The starting design was an antibody Fv set against a helix and the adjoining loop of a Dopa 4,5-dioxygenase family protein from Alphaproteobacteria. All structures and binding outcomes described here were computed, not measured.

Target: MACFSDYHAHVYFDPSETEEAGALCMRMRDELGVAMGRVHARPVGPHPRGSCQMTIPADRIGAAIAWMMENRGHFTIFCHGNSGNDLDDHTRHVMWLGDSEALNLAQFGSNQSKM

Starting design: VH: QVQLQESGPGLVKPSETLSLTCTVSGGSISSGSSTWGWIRQPPGKGLEWIGSIFVTGIAYYNPSLKSRVTISVDTSKNQFSLKMNSMTAADTAVYYCARLTYIFDVATLTSSGDPFAYWGQGTLVTVSS VL: QSALTQPPSVSGAPGQRVAISCTGSSADINEDTDVHWYQQLPRTAPKLLIYGDDKRASGVPDRFSGSQSGTSASLVITGLQPEDEADYFCQSLELRRHRAVFGTGTKVTVL

Predicted complex (target, then binder):
């Protein structure tokens, strides 16, 4: 029984990389059939740089991890499970492809909804 | 240019299953950044999204209909299909198939989600004894 | 699933400005939501008018404009023309869940 309802993968990028990051996320969406959020060129929510969220169903997480390992290139990807507890999901239930980065966690102390 | 055409029965008896097919012509269902959707409109009423499917077979559904709807794709026939179980009079509507198109605007560095950019003509489905 | 809320009707004289609101919950309209607008003439399929909140589809006159703020979106028609008399639907696409919701629709009447 999976303890996460689904997963998020956030592709992080600098402003000059926005087009390339968007293209990567569209390939992932089209090849795996996973939902793709907006391409945010500036930090939103807890994220330290520009980001784009991919939402990965629990039964696709294995294929998605393999895809990201093979295809992410230089992009850092912050992946986490969704348990219903935003702070745990951004601190404990995490996986980094590439070097980890500091997140802005202050909003989770203010009882905010997940981002 | 891409065209979509709905086909299927115009009359369905209560409690039976509706089965509709959308045939795509003028382009491949497998090409590009597109997903494929079904929308309905009861006569004189508004539009209701039923669901959408990626050519990989992953479908997303209106939660209020999910329990009785299945959308599928057959790339060899360039078609996608709708099955809706347990039809009632409330399901009488014009049913449309449509192509959702993802757009990334490089000039503004913004993305746009998948608007329903191409629509079929629609087919009326009446649920009656 | 609740439809997005739109006024049932708006009206204006030729040349005037009309605005159509579209309001949803934060689950349906948020910072990862695009709002699209469709025009529907009688007995025809809807036609894409505005996509991605504020971008006009090909061939749409610049008197049509769209915007989104918070959990609401707006379609504005300036310089109202007789041919603008139609039904108008907003549609959210909440991108993180790939969930679409149509609005209740607004009939625009040109007086």
């Amino acid at each position: 029984m999976a303890c996460f309802s689904d997963y998020h993968a956030h592709v992080y990028f600098d402003p000059s990389e926005t087009e390339e990051a968007g293209a990567l996320c569209m390939r992932m969406r089209d090849e795996l059939g996973v939902a793709m959020g907006r391409v945010h060129a500036r930090p939103v929510g807890p994220h330290p740089r520009g980001s784009c969220q991919m939402t990965i169903p629990a039964d696709r997480i294995g294929a998605a991890i393999a895809w990201m390992m093979e295809n992410r290139g230089h992009f850092t990807i912050f992946c986490h499970g969704n348990s219903g507890n935003d702070l745990d999901d951004h601190t404990r239930h995490v996986m980094w492809l590439g070097d980890s980065e500091a997140l802005n966690l202050a909003q989770f102390g203010s009882n905010q909804s997940k981002m | 240019q891409v065209q979509l055409q709905e086909s299927g029965p115009g009359l369905v008896k209560p409690s039976e299953t509706l089965s509709l097919t959308c045939t795509v012509s003028g382009g491949s269902i497998s090409s590009g950044s597109s997903t494929w959707g079904w929308i309905r409109q009861p006569p004189g009423k508004g539009l209701e999204w039923i669901g959408s499917i990626f050519v990989t077979g992953i479908a997303y559904y209106n939660p209020s209909l999910k329990s009785r709807v299945t959308i599928s794709v057959d790339t060899s026939k360039n078609q996608f299909s709708l099955k809706m179980n347990s039809m009632t009079a409330a399901d009488t509507a014009v049913y449309y198939c449509a192509r959702l198109t993802y757009i990334f605007d490089v000039a503004t560095l913004t993305s746009s989600g998948d608007p329903f950019a191409y629509w079929g003509q629609g087919t009326l489905v009446t649920v009656s004894s | 699933q609740s439809a997005l809320t739109q006024p049932p009707s708006v009206s204006g004289a030729p040349g005037q400005r009309v605005a159509i609101s579209c309001t949803g919950s934060s689950a349906d309209i948020n910072e990862d939501t695009d709002v699209h607008w469709y025009q529907q003439l009688p007995r025809t399929a809807p036609k894409l008018l505005i996509y991605g909140d504020d971008k006009r589809a090909s061939g749409v006159p610049d008197r049509f404009s769209g915007s989104q703020s918070g959990t609401s979106a707006s379609l504005v028609i300036t310089g109202l023309q007789p041919e603008d008399e139609a039904d108008y639907f907003c549609q959210s696409l909440e991108l993180r869940r790939h969930r679409a919701v149509f609005g209740t629709g607004t009939k625009v009447t040109v007086l």

Binder residues carry H: or L: for the heavy or light chain, target residues have no prefix, and numbering is sequential along each chain. The heavy chain covered the helix, with H:F104 near T18 and E19, H:F54 and H:Y102 against R29, and H:D114 in a salt bridge with that arginine. The light chain met the loop, where L:D34 and L:D53 paired with R38. This design was the first template, the running best against which a variant was compared.

The first variant was H:F54I/H:Y102Q/L:E31K. H:F54 had rested on R29 and G33, H:Y102 on M26, R29 and M36, and the L:E31 backbone had hydrogen-bonded to R38. The combination was predicted to be strongly deleterious. Isoleucine touched D30 instead, glutamine kept both methionines and hydrogen-bonded to R29, and the lysine backbone bonded to H40. Losing the aromatic rings around R29 may have mattered, though the charge reversal could have contributed.

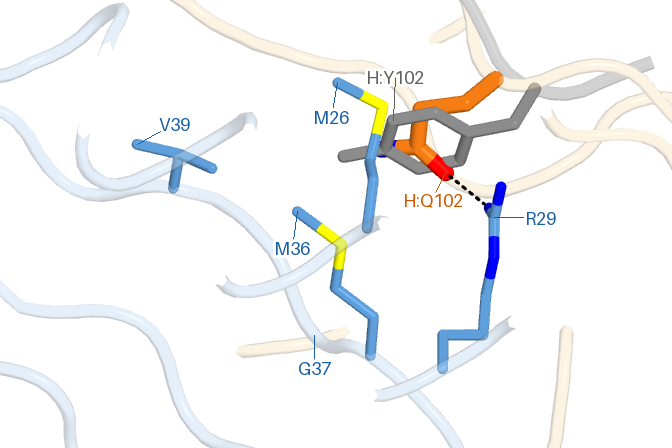
H:Y102Q near M26, R29 and M36, with the old side chain gray, the new one orange and target residues blue. Here and below, any dashes link polar atoms that lie close in one sampled model; the text follows the consensus of the predictions, so the two can differ.

H:F104N replaced the CDR-H3 ring that lay against T18, E19 and V39. It was predicted to be neutral. Asparagine only grazed M26, which suggested that the ring's contacts were dispensable in this template.

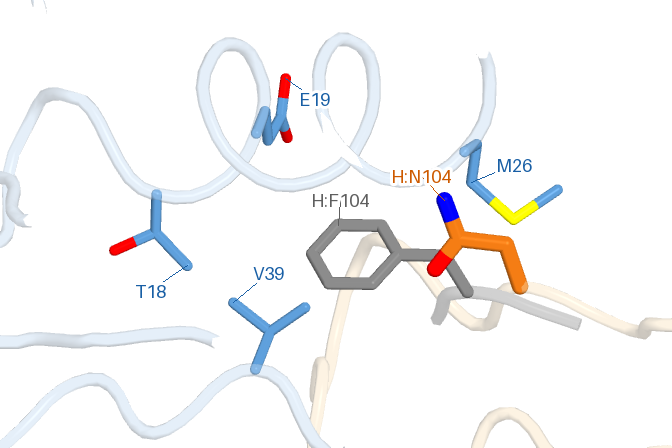
H:F104N with T18, E19, M26 and V39.

H:T56N changed a CDR-H2 threonine that touched L32. By the model, this variant was less likely to bind. Asparagine hydrogen-bonded to the backbone of E31 and L32. Polar groups must shed water to form such bonds, so these perhaps did not repay the lost packing.

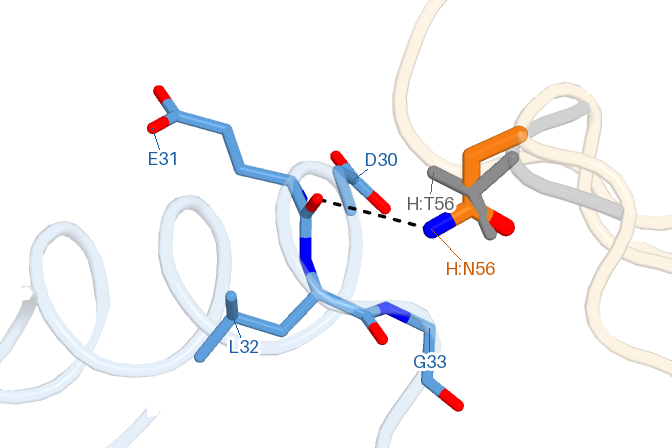
H:T56N beside E31 and L32.

H:T56N/H:F104L/L:D34E altered the threonine on L32, the ring on T18, E19 and V39, and an aspartate paired with R38. The variant was predicted to bind more weakly. Asparagine again bonded to the target backbone, leucine touched M26, and glutamate preserved the salt bridge. H:T56N, unfavorable alone, could have accounted for the result.

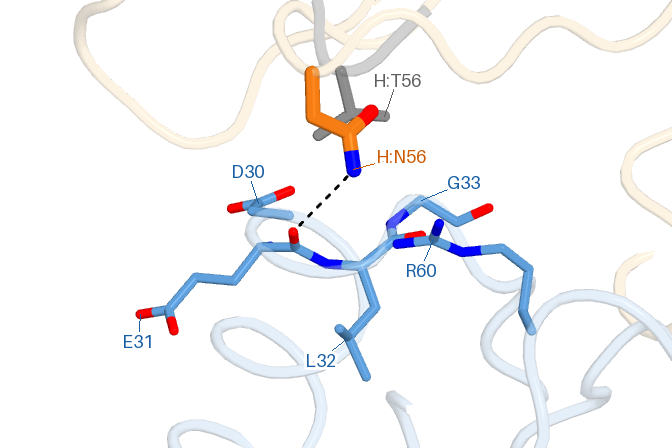
H:T56N with E31, L32, G33 and R60.

In H:Y102I/L:T33L/L:L95Y, the original tyrosine had touched M26, R29 and M36, the threonine backbone had bonded to R38, and the leucine had lain against G37 and R38. These mutations were predicted to be severely damaging. The variant could not be placed reliably on the target, so no contacts could explain the loss.

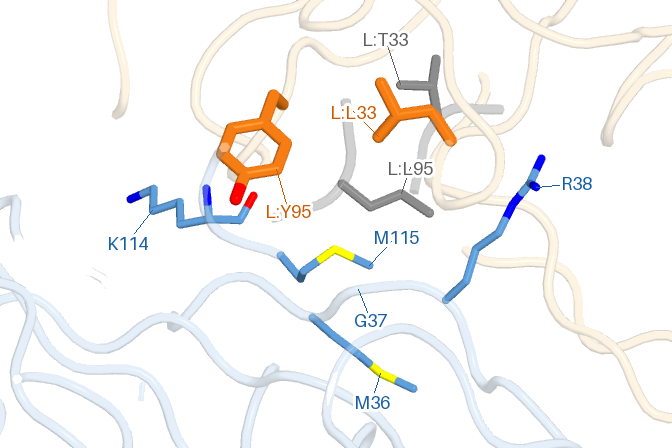
L:L95Y and L:T33L laid onto the template's pose, near M36, G37 and R38.

H:I103V shortened a CDR-H3 residue with no lasting target contact. The mutation was predicted to be tolerated, with no clear gain. Valine also stayed off the target, which probably explained the indifference, although neighboring H:F104 now reached M26.

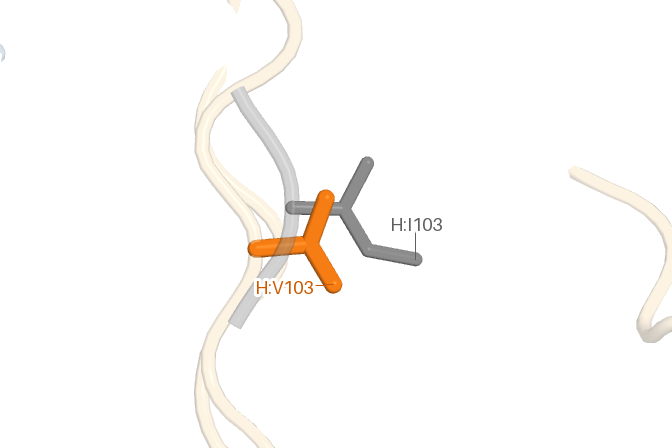
H:I103V, with no target residue close enough to draw.

L:L95K put a charge in place of the CDR-L3 leucine against G37 and R38. This was predicted to be deleterious. Lysine retained G37 but lost R38, plausibly because a positive side chain made a poor neighbor for arginine.

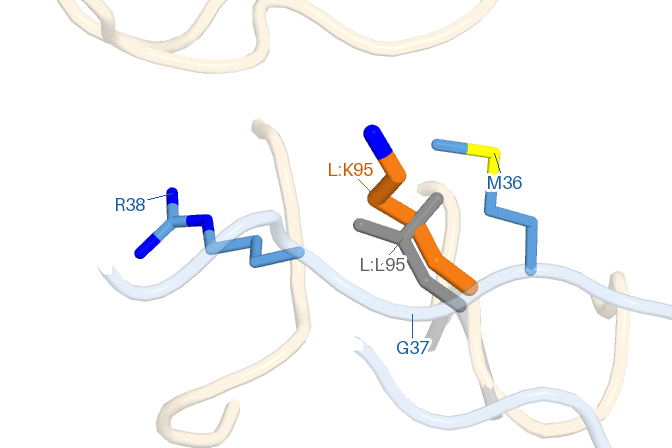
L:L95K beside M36, G37 and R38.

H:Y60H exchanged the CDR-H2 tyrosine that hydrogen-bonded to the G33 backbone. Weaker binding was predicted. Histidine kept that bond, while H:T56 gained contact with E31 and L:D32 lost its bond to the R38 backbone. The local contacts offered no clear explanation.

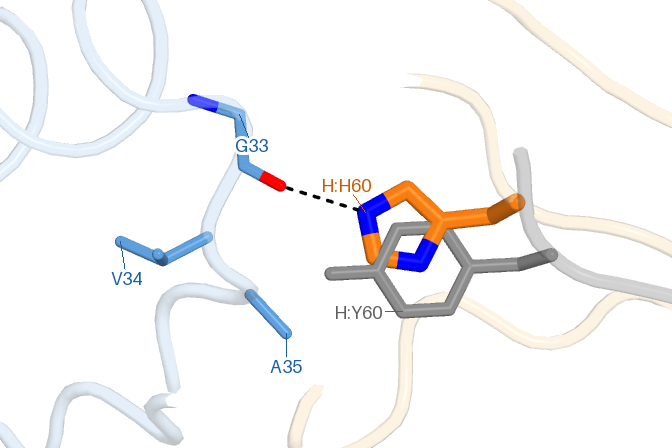
H:Y60H with G33, V34 and A35.

H:V106Y/L:T33W/L:R96Y introduced three aromatic residues. Valine had touched E19, the threonine backbone had bonded to R38, and arginine had leaned on Q53 while its backbone bonded to T55. The model rated the variant far less likely to bind. The first two positions kept their contacts, but L:Y96 lay against H8, and hydrogen bonds from H:S33 and L:D32 disappeared. The added bulk may have shifted how the Fv sat.

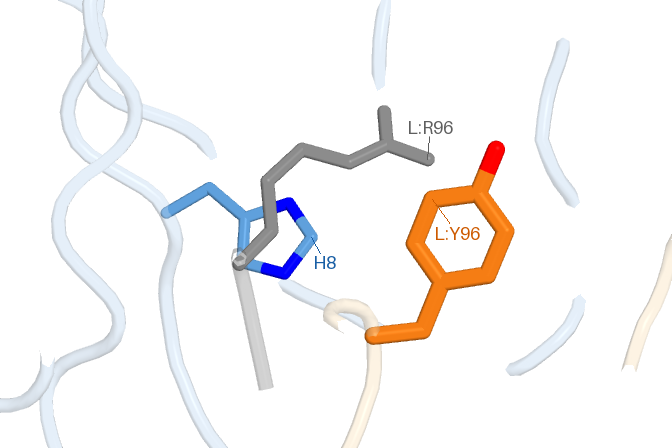
L:R96Y near target H8, with the old binder laid onto the new pose.

H:Y60Q/L:T33E/L:D53Y changed the tyrosine bonded to G33 and two partners of R38, one acting through its backbone and one through a salt bridge. Binding was predicted to be much weaker. No dependable pose emerged, so removal of the L:D53 salt bridge remained only one possible cause.

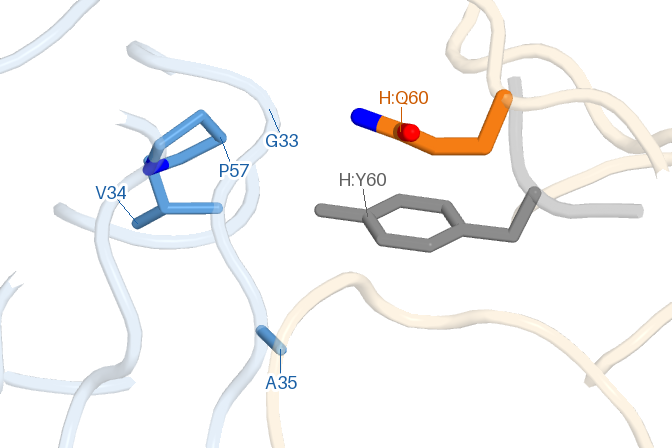
H:Y60Q with G33, V34, A35 and P57.

L:T33L alone changed the CDR-L1 residue whose backbone bonded to R38. Its predicted effect was neutral. The bond survived, as suited a contact made by the main chain. Elsewhere, gains such as an L:R96 salt bridge with D6 accompanied losses at R38 and Q53. The damage from H:Y102I/L:T33L/L:L95Y therefore probably involved at least one of its other mutations.

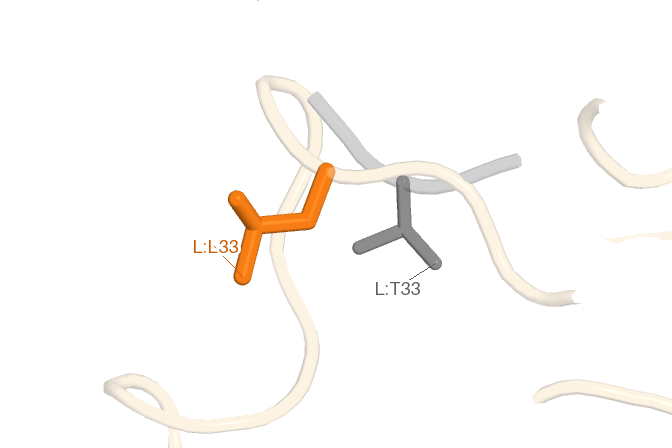
L:T33L, with no target residue within drawing range.

In H:Y60M/H:Y102L/L:D34W, the old residues had respectively bonded to G33, covered M26, R29 and M36, and paired with R38. The set was predicted to be highly deleterious. Methionine made no stable contact, leucine kept the tyrosine's partners, and tryptophan lay against G37 and R38. The lost hydrogen bond and salt bridge were plausible causes, though neither was isolated.

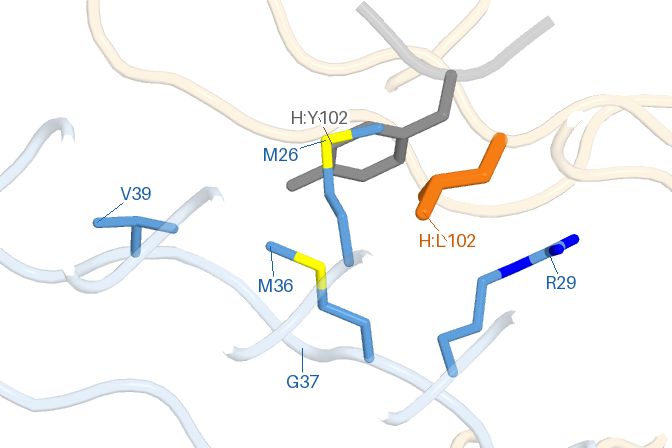
H:Y102L among M26, R29 and M36.

H:S33G/H:V55P/H:V106T changed each heavy-chain CDR. Serine had hydrogen-bonded to D30, H:V55 had no persistent contact, and H:V106 had touched E19. Together they were predicted to be beneficial, and this variant became the template. The glycine backbone bonded to R29 and D30, proline stayed off the target, and threonine kept E19. Glycine may have allowed a closer approach, or proline may have stiffened its loop, but their effects were not separated. H:Y102 gained a bond to the G37 backbone, while L:D32 lost its bond to the R38 backbone, making that loss a doubtful explanation for earlier setbacks.

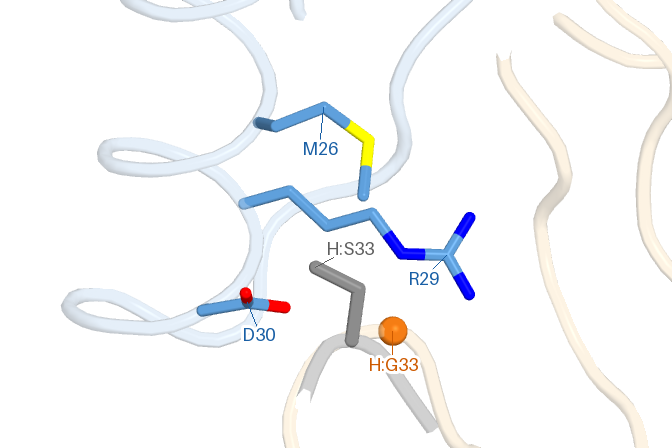
H:S33G near M26, R29 and D30.

L:D28N removed a charge from a CDR-L1 residue with no consistent target contact. The variant was predicted to bind much more tightly and was carried forward as the template. Asparagine also stayed off the target, yet H:Y60 gained a bond to R60, H:F104 contact with T18, and H:S111 contact with V39. Meanwhile L:L95 left R38, and L:R96 left Q53 and T55. The benefit seemed indirect, perhaps arising from a change in loop shape or charge that reseated the Fv.

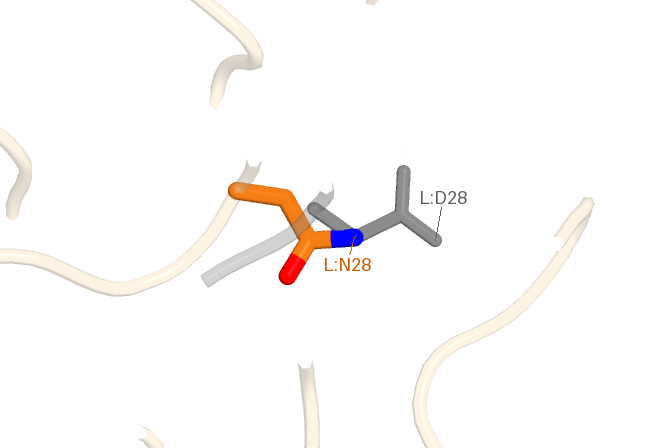
L:D28N, with the old binder laid onto the new pose and no target residue near enough to draw.

H:F104L replaced a ring that now touched T18, E19, G22 and V39. It was predicted to be damaging. Leucine held only G22 and V39, and H:L109 lost E19. Since asparagine had been tolerated here in the starting design, the ring's value may have depended on the template.

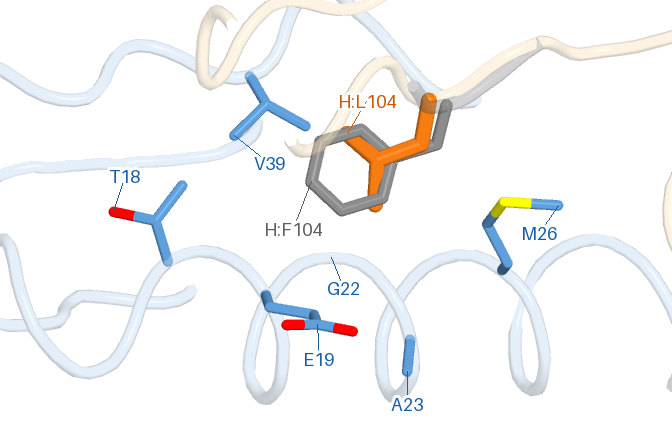
H:F104L with T18, E19, G22 and V39.

In H:Y60L/H:F104W/L:T33Q, tyrosine had bonded to G33 and R60, phenylalanine had covered T18, E19, G22 and V39, and the threonine backbone had bonded to R38. By the model, binding became far less likely. Leucine merely brushed G33, glutamine scarcely reached R38, and tryptophan kept all but G22. H:T106 and H:L109 also lost E19. The missing tyrosine bonds may have contributed, but the three mutations could not be disentangled.

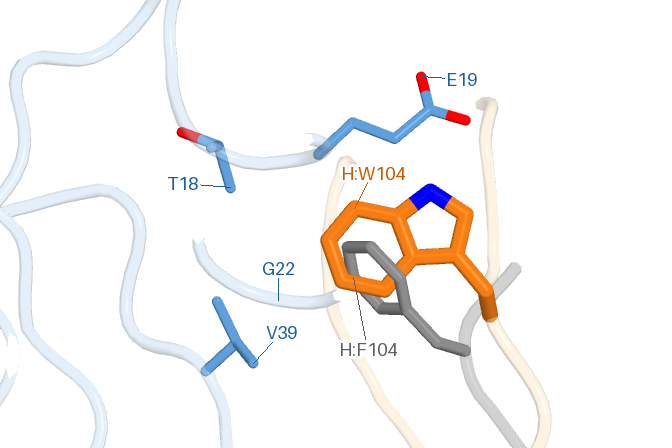
H:F104W beside T18, E19, G22 and V39.

The best design overall carried H:S33G/H:V55P/H:V106T/L:D28N. It had a confidently modelled interface and was predicted to bind much more tightly than the start.

Final design: VH: QVQLQESGPGLVKPSETLSLTCTVSGGSISSGGSTWGWIRQPPGKGLEWIGSIFPTGIAYYNPSLKSRVTISVDTSKNQFSLKMNSMTAADTAVYYCARLTYIFDTATLTSSGDPFAYWGQGTLVTVSS VL: QSALTQPPSVSGAPGQRVAISCTGSSANINEDTDVHWYQQLPRTAPKLLIYGDDKRASGVPDRFSGSQSGTSASLVITGLQPEDEADYFCQSLELRRHRAVFGTGTKVTVL

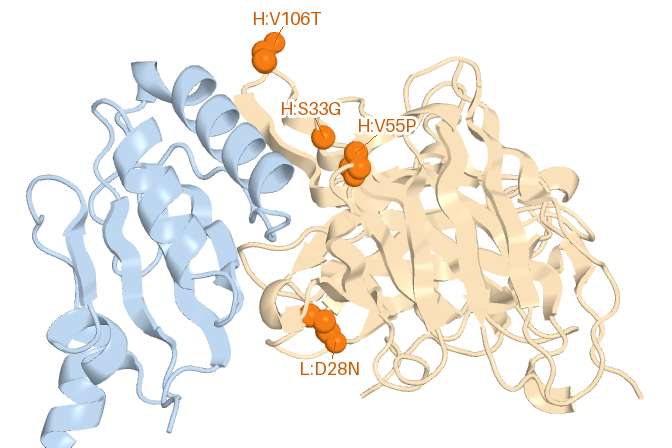
The final complex, with the target pale blue, the binder pale orange and side chains that differ from the start as orange spheres.

For this target, the predictions favored a binder built around two arginines. R29 was met by aromatic H:F54 and H:Y102, acidic H:D114 and the backbone of H:G33. R38 was met by acidic L:D34 and L:D53 and by the CDR-L1 backbone. Those rings and acids were changed only in combinations, if at all, so their individual importance remained an inference. Single mutations gave firmer support for threonine over asparagine at H:56, tyrosine over histidine at H:60, leucine over lysine at L:95 and, in the final setting, phenylalanine over leucine at H:104. Away from direct contact, asparagine was strongly favored over aspartate at L:28, while H:I103V and L:T33L were tolerated in the starting design. The predictions argued against placing a positive charge beside R38 at L:95, giving up the H:60 tyrosine, or adding several bulky aromatic residues at once.